Q: The target is the phosphopantetheine attachment site from Actinomycetes, with this sequence: MSEPRTAHNTEEIKRITVQWAAEILEEPEMTAQDNFLDLGGHSILALRLCRYAAERFGVEYDIMTLFEQDLAAAAEDLATKIASARSNPSGKE

The starting nanobody, numbered sequentially along its chain, is: ELQLVESGGGLVQAGGSLTVSCAASGRTLSDIYLGWSRQAPGKERELVAGILSGGKLFYADTVKGRFTISRDNAKNTLYLQMNSLKPEDTAMYYCAALDVTGPLDDTIYWGQGTQVTVSG

The predicted pose of the binder on its target:
């Protein structure tokens, strides 16, 4: 398990997202402009990607975004969720 | 140790309804990401519905509004209710579970599948 960083910018999250998707789909030449579903992410593999995010960041990708848009959009949505979780971790202080 | 057994498939006319079931044994489904996938002859498996953490539901656009995924924790069973069936829904339907308590790199459990055939 990797050590969490104090802050994760959107570009880092895009890189990680592409890395995970490439690994899961066995597509080493994937880019952030590719769509997960178009390159074979049409089975329970989307749930595996969501689990990776939950384990690393405590939040999950939006599966509809993964299927309907590119990996960059999915990573941007995830980055927003990560930032919100860190700024207001439980809504209680 | 987790085992999944699908049932409830069969032949149904277009426009009809059918519910398929997935009975689990070896551990409870309450802590596991769950899904139904389907595979038509010559096609790749396609995730059609899923249950994520917190009970959040997913549906593929091709089945949204027609299919309903649900879980009965007391019976340790996952369901897929399929309404307004079309011939293109014909496929082997597989229950799948992703074990959230194991290593992240590996474990998807699959059932053996149940055939759904939509005619007409």
């Amino acid at each position: 398990m990797s050590e969490p960083r104090t802050a994760h910018n959107t570009e880092e999250i895009k890189r990680i997202t592409v890395q995970w998707a490439a690994e899961i789909l066995e597509e080493p030449e994937m880019t952030a402009q590719d769509n997960f579903l178009d390159l074979g992410g049409h089975s329970i593999l989307a749930l595996r990607l969501c689990r990776y995010a939950a384990e690393r960041f405590g939040v999950e990708y939006d599966i509809m975004t993964l299927f309907e848009q590119d990996l960059a959009a999915a990573a941007e949505d995830l980055a927003t969720k990560i930032a919100s979780a860190r700024s207001n971790p439980s809504g209680k202080e | 140790e987790l085992q999944l057994v699908e049932s409830g498939g069969g032949l149904v006319q277009a426009g009809g309804s059918l519910t398929v079931s997935c009975a689990a044994s070896g551990r409870t489904l309450s802590d596991i990401y769950l899904g139904w996938s389907r595979q038509a002859p010559g096609k790749e498996r396609e995730l059609v519905a899923g249950i994520l953490s917190g009970g959040k539901l997913f549906y593929a656009d091709t089945v949204k509004g027609r299919f309903t995924i649900s879980r009965d924790n007391a019976k340790n069973t996952l369901y897929l209710q399929m309404n307004s069936l079309k011939p293109e829904d014909t496929a082997m339907y597989y229950c799948a579970a992703l074990d959230v308590t194991g290593p992240l790199d590996d474990t998807i459990y699959w059932g053996q599948g149940t055939q759904v055939t939509v005619s007409g």

A: Every structure here, and every rise or fall in affinity, is a computed estimate rather than a measurement.

Q: What does the binder substitution G35→Y do in CDR1?

A: The starting design has no reliable placement on the target, so G35 has no known partners. Predicted affinity decreases. The tyrosine variant cannot be placed reliably either, leaving the loss unexplained, and the starting design remains the baseline.

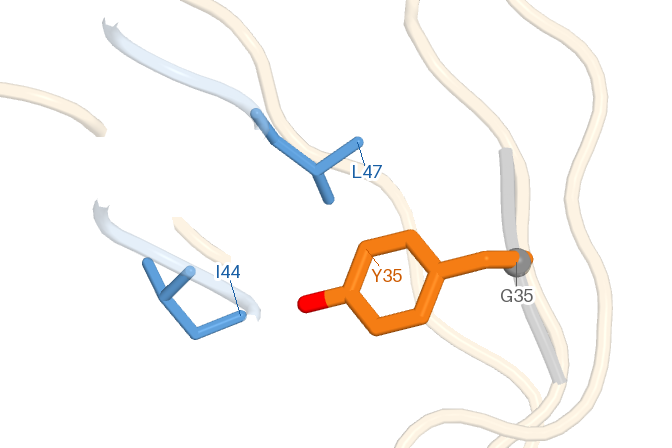
G35→Y near target I44 and L47, with the old binder laid onto the new pose, the old residue gray, the new one orange and target residues blue. Dashes in these pictures mark polar contacts in a single prediction; the text counts only contacts that most of the models share.

Q: What about I108→Y in CDR3?

A: The contacts of I108 are likewise uncertain, and the variant comes out behind in the prediction. A larger, aromatic side chain does not settle the binding mode, so isoleucine stays.

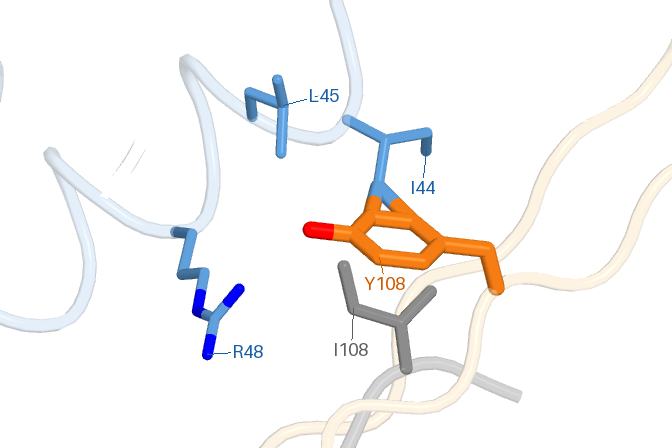
I108→Y beside target I44, L45 and R48.

Q: How does Y33→N fare in CDR1?

A: What Y33 touches at this stage is unclear. The result is a predicted loss, with no dependable structure to show what the smaller, polar asparagine does.

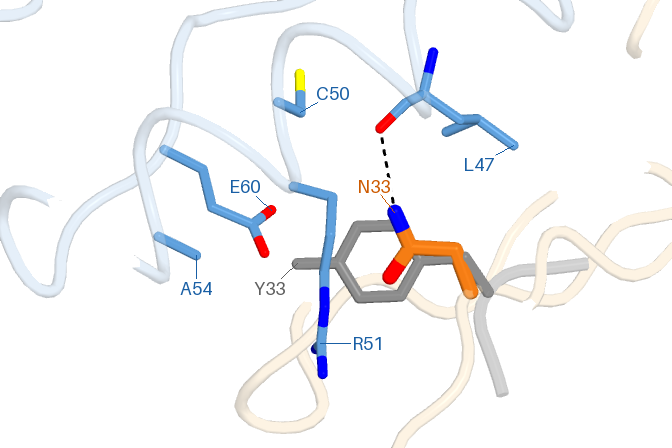
Y33→N with target L47, C50, R51, A54 and E60.

Q: And Y33→V at the same position?

A: Starting from the same unplaced tyrosine, this variant is also less likely to bind, by the model. Its pose remains uncertain. Since both a polar and a hydrophobic replacement fall behind, tyrosine's size, ring or hydroxyl may matter.

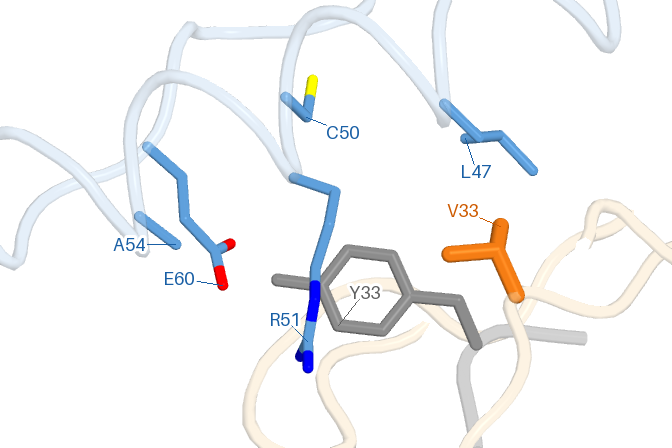
Y33→V with target L47, C50, R51, A54 and E60.

Q: What happens with G54→Y in CDR2?

A: G54 has no assignable contacts. Predicted affinity increases, and this variant becomes the baseline. The complex can now be modelled with confidence, yet Y54 makes no consistent contact with the target. Replacing a flexible glycine might restrict the loop usefully, but direct contacts do not explain the gain.

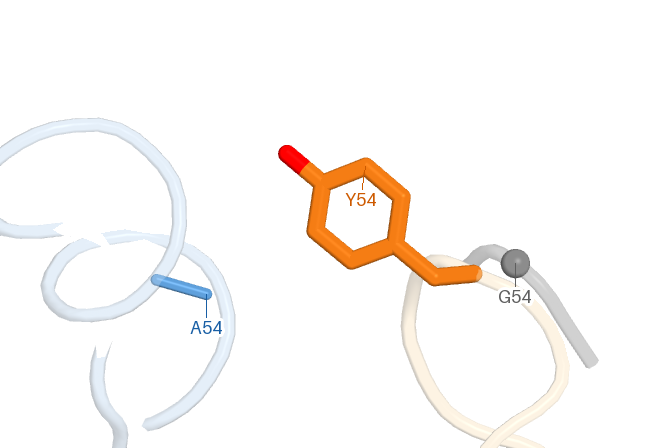
G54→Y near target A54, with the old binder laid onto the new pose.

Q: What does Y54→R/L104→D do across CDR2 and CDR3?

A: Y54 has no stable partner, while L104 rests against target Y52. Predicted affinity is lower, and the pair is dropped. The pose becomes uncertain. Aspartate is plausibly a poor substitute for leucine against an aromatic ring, though the arginine could also be responsible.

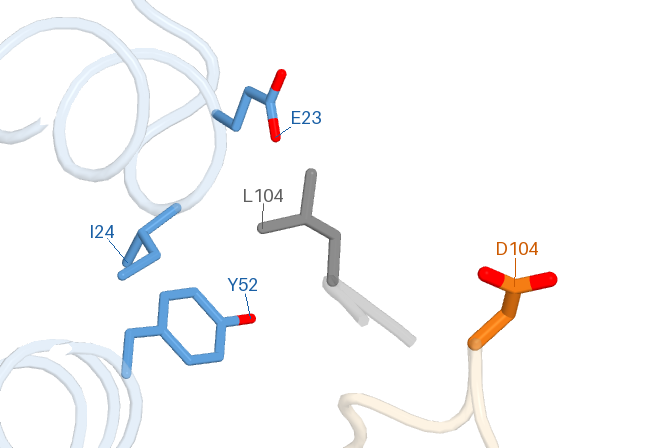
L104→D near target E23, I24 and Y52, with the variant laid onto the earlier pose.

Q: How about F58→M/D106→E?

A: F58 in CDR2 lies against target I63 and M64, and D106 in CDR3 forms a salt bridge with target R48. The predicted loss is large, and no reliable pose remains. Methionine keeps the hydrophobic character and glutamate keeps the charge, which suggests that shape or reach matters at one or both sites.

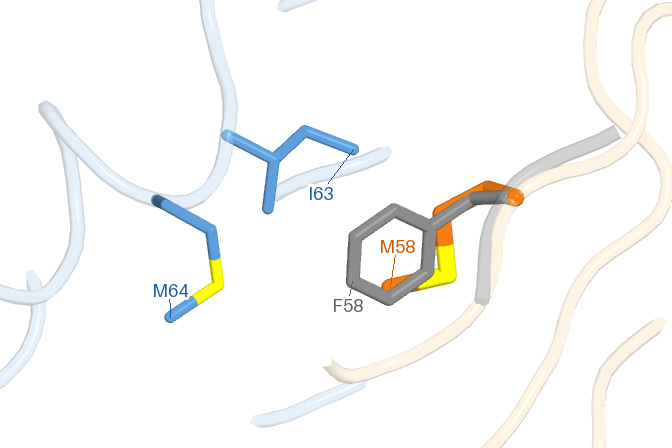
F58→M beside target I63 and M64, with the variant laid onto the earlier pose.

Q: What comes of Y33→E/L34→W in CDR1?

A: Y33 now sits against target R51, and L34 just grazes target L47. This variant comes out far behind in the prediction and cannot be placed with confidence. Losing the tyrosine would fit the earlier rounds at position 33, but the bulky tryptophan may also disturb the loop.

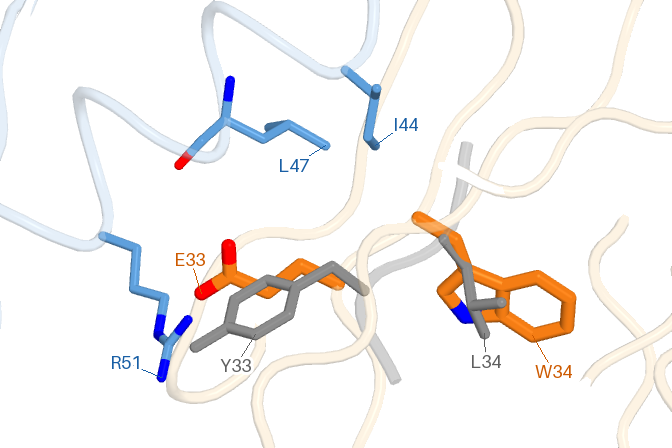
Y33→E/L34→W with target I44, L47 and R51.

Q: And L98→I in CDR3?

A: L98 leans on target R48. Predicted affinity decreases, and the binding mode becomes unclear. Isoleucine is the same size as leucine but branches closer to the backbone, so it may fit this spot less well.

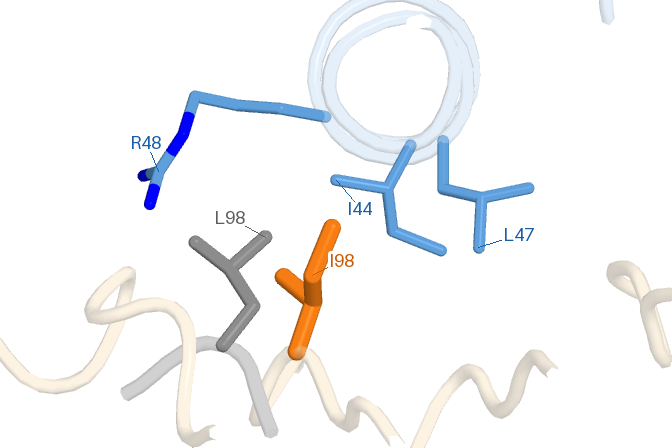
L98→I beside target I44, L47 and R48.

Q: What does S53→G do in CDR2?

A: S53 has no lasting contact with the target. The substitution brings a predicted loss and leaves the pose uncertain, with no lost contact at this position to explain it. The baseline still carries only G54→Y.

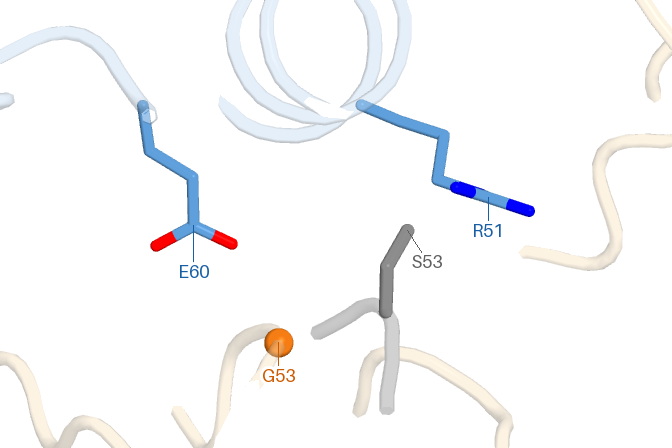
S53→G near target R51 and E60.

Q: How does T101→I fare in CDR3?

A: T101 also lacks a regular partner on the target. Predicted affinity is much higher, and the substitution joins the baseline. I101 makes no consistent contact either, so any explanation is indirect. Exchanging a hydroxyl for a hydrophobic group might favor a loop shape that presents neighboring residues better.

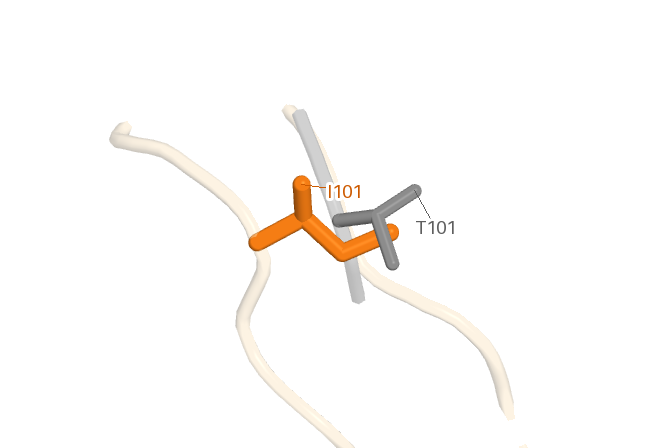
T101→I, with no target residue close enough to be drawn.

Q: What about Y33→F/A96→Y?

A: In this baseline, Y33 in CDR1 touches target C50, R51 and E60 and hydrogen bonds to that glutamate. A96 in CDR3 meets target I44. The variant is far less likely to bind, by the model, and has no trustworthy pose. Phenylalanine lacks the hydrogen-bonding hydroxyl, while tyrosine at 96 may crowd target I44; either could account for the loss.

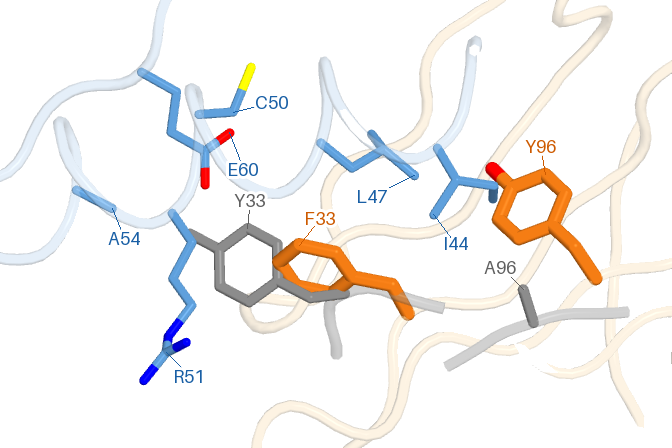
Y33→F/A96→Y with target I44, C50, R51 and E60 among the residues drawn.

Q: What happens with S53→G/K56→R in CDR2?

A: S53 now makes hydrogen bonds to target E60, including one through the backbone, and K56 sits near the similarly charged target K81. The pair comes out ahead in the prediction, and both substitutions are carried forward.

G53 keeps the backbone bond, and R56 gains a salt bridge to target E60 while remaining near target K81. Binder Y54 also settles against target A54, G58 and V59. Arginine may reach the glutamate better, and glycine may let the loop lie closer. Neither can take sole credit, and S53→G alone is a predicted loss on the earlier baseline, so its effect may depend on context.

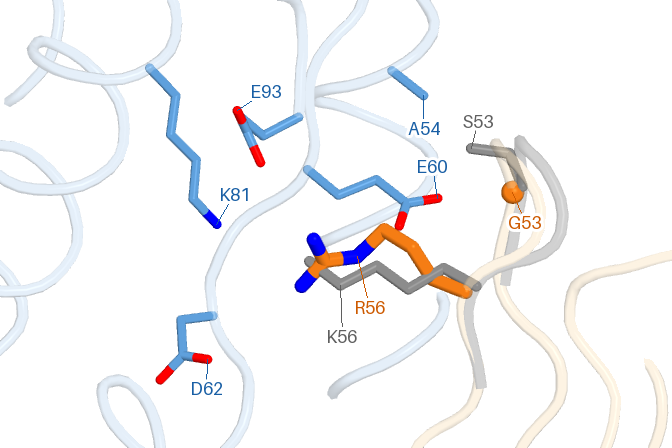
S53→G/K56→R with target A54, E60, D62, K81 and E93.

Q: And R56→K/G102→I?

A: R56 holds that salt bridge, and G102 in CDR3 makes a backbone hydrogen bond to target R51. Predicted affinity decreases sharply. K56 loses the bridge but stays near target K81, and I102 has no stable contact. Binder Y54 slips off target A54, V59 and E60, although binder L52 picks up the glutamate. Losing polar links in both loops probably hurts, but their shares cannot be separated.

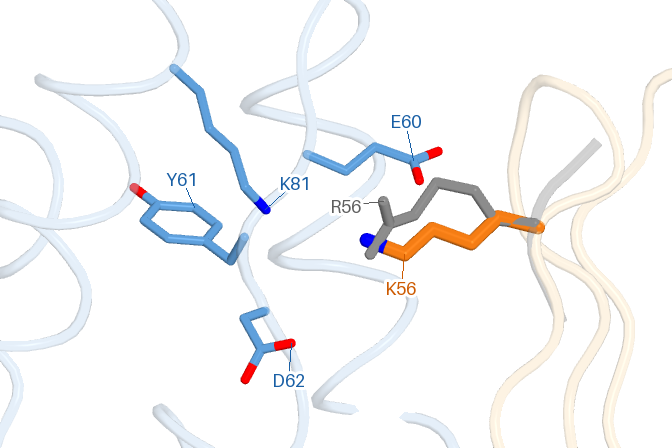
R56→K beside target E60, Y61, D62 and K81.

Q: What does V100→Y do in CDR3?

A: V100 rests on target R51. This round gives a predicted loss, so valine stays. Y100 still touches that arginine, binder L52 gains target C50 and E60, and binder L98 gains target L47. However, binder Y54 loses its hold on target A54, V59 and E60. The larger ring may shift the binder at the expense of that CDR2 packing.

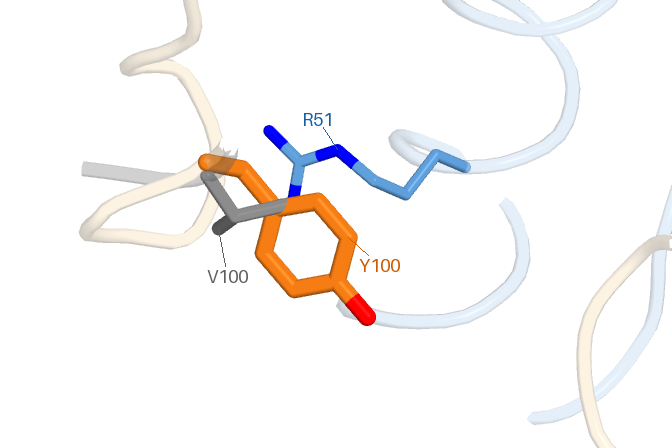
V100→Y beside target R51.

Q: How does Y54→S/R56→K fare in CDR2?

A: Y54 covers target A54, G58, V59 and E60 and hydrogen bonds to the backbone of target G58, while R56 pairs with target E60. Predicted affinity is much lower. S54 hydrogen bonds to the glutamate and binder L52 now touches it, but K56 only brushes it. The new bonds apparently cannot make up for the missing ring and salt bridge together.

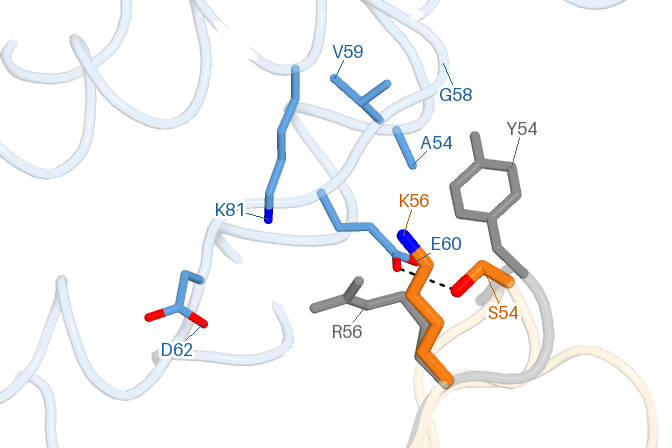
Y54→S/R56→K with target A54, G58, V59, E60, D62 and K81.

Q: What about Y54→N?

A: This replaces the same tyrosine, lying across target A54 and G58 through E60. The variant comes out behind in the prediction. N54 finds no consistent partner. Binder L52 gains target C50 and E60, binder L98 gains target L47, and binder R56 is no longer close to target K81. These changes seem too little to offset the tyrosine's packing and hydrogen bond.

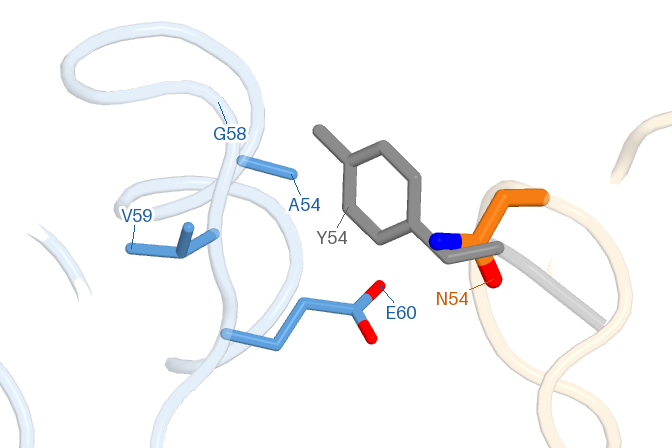
Y54→N with target A54, G58, V59 and E60.

Q: And Y54→S by itself?

A: Y54 again starts on that patch, bonded to the backbone of target G58. The predicted loss is large. S54 hydrogen bonds to target E60, and binder L52 trades target I63 for that glutamate. Serine is thus costly even with R56 intact, probably because it is too small to cover the patch.

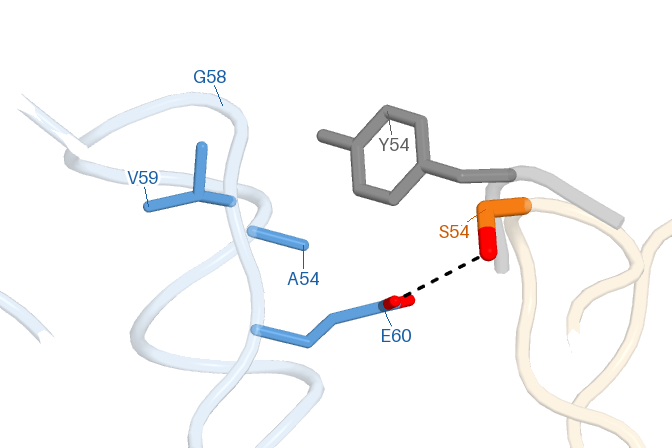
Y54→S with target A54, G58, V59 and E60.

Q: What comes of L52→A in CDR2?

A: Binder L52 nestles against target L47 and I63. With alanine, the design is much less likely to bind, by the model. A52 only skims target L47 and E60. Binder Y54 loses target V59, and binder L98 exchanges target R51 for target L47. Leucine likely fills a hydrophobic space that a methyl group cannot, helping to seat both loops.

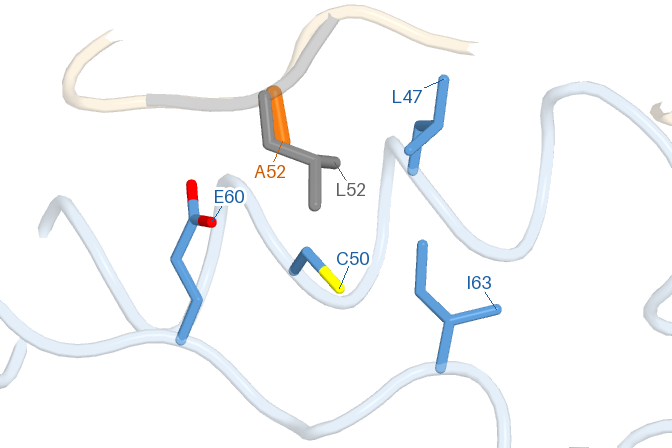
L52→A with target L47, C50, E60 and I63.

Q: Which design is best overall?

A: The baseline carrying S53→G/G54→Y/K56→R/T101→I comes out far ahead of the start in the prediction, with a confidently modelled interface. Its sequence is: ELQLVESGGGLVQAGGSLTVSCAASGRTLSDIYLGWSRQAPGKERELVAGILGYGRLFYADTVKGRFTISRDNAKNTLYLQMNSLKPEDTAMYYCAALDVIGPLDDTIYWGQGTQVTVSG

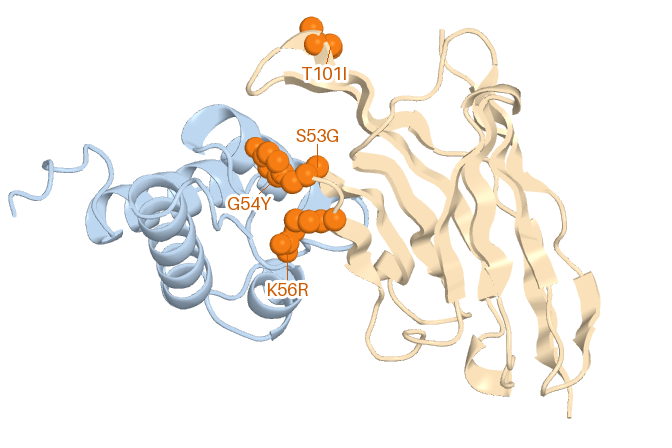
The whole final complex, with the target pale blue, the binder pale orange and side chains that differ from the start as orange spheres.

Q: What does this target want from a binder?

A: The predictions favor well-fitted hydrophobic packing alongside polar links to charged residues. Target E60 is a hub, engaged by binder Y33, the backbone of G53 and the charge of R56. Next to it, binder position 54 does best as tyrosine. Binder L52 and F58 supply bulky hydrophobic side chains for target L47, I63 and M64.

In CDR3, acidic D106 pairs with target R48 and R51, and the backbone at binder G102 and P103 bonds to the latter. Nonpolar binder A96, L98, V100, L104 and I108 cover target I44, Y52 and those arginines. Isoleucine is favored at binder position 101 despite lacking a stable contact. The binder's framework residues S37, L47 and W110 gather around target S43, though their importance is untested.

The predictions disfavor shrinking binder Y33, L52 or Y54, changing the branching of L98, or putting tyrosine at 35, 100 or 108. They also lean toward keeping binder R56, F58, A96, G102, L104 and D106, with less certainty because that evidence comes from paired substitutions.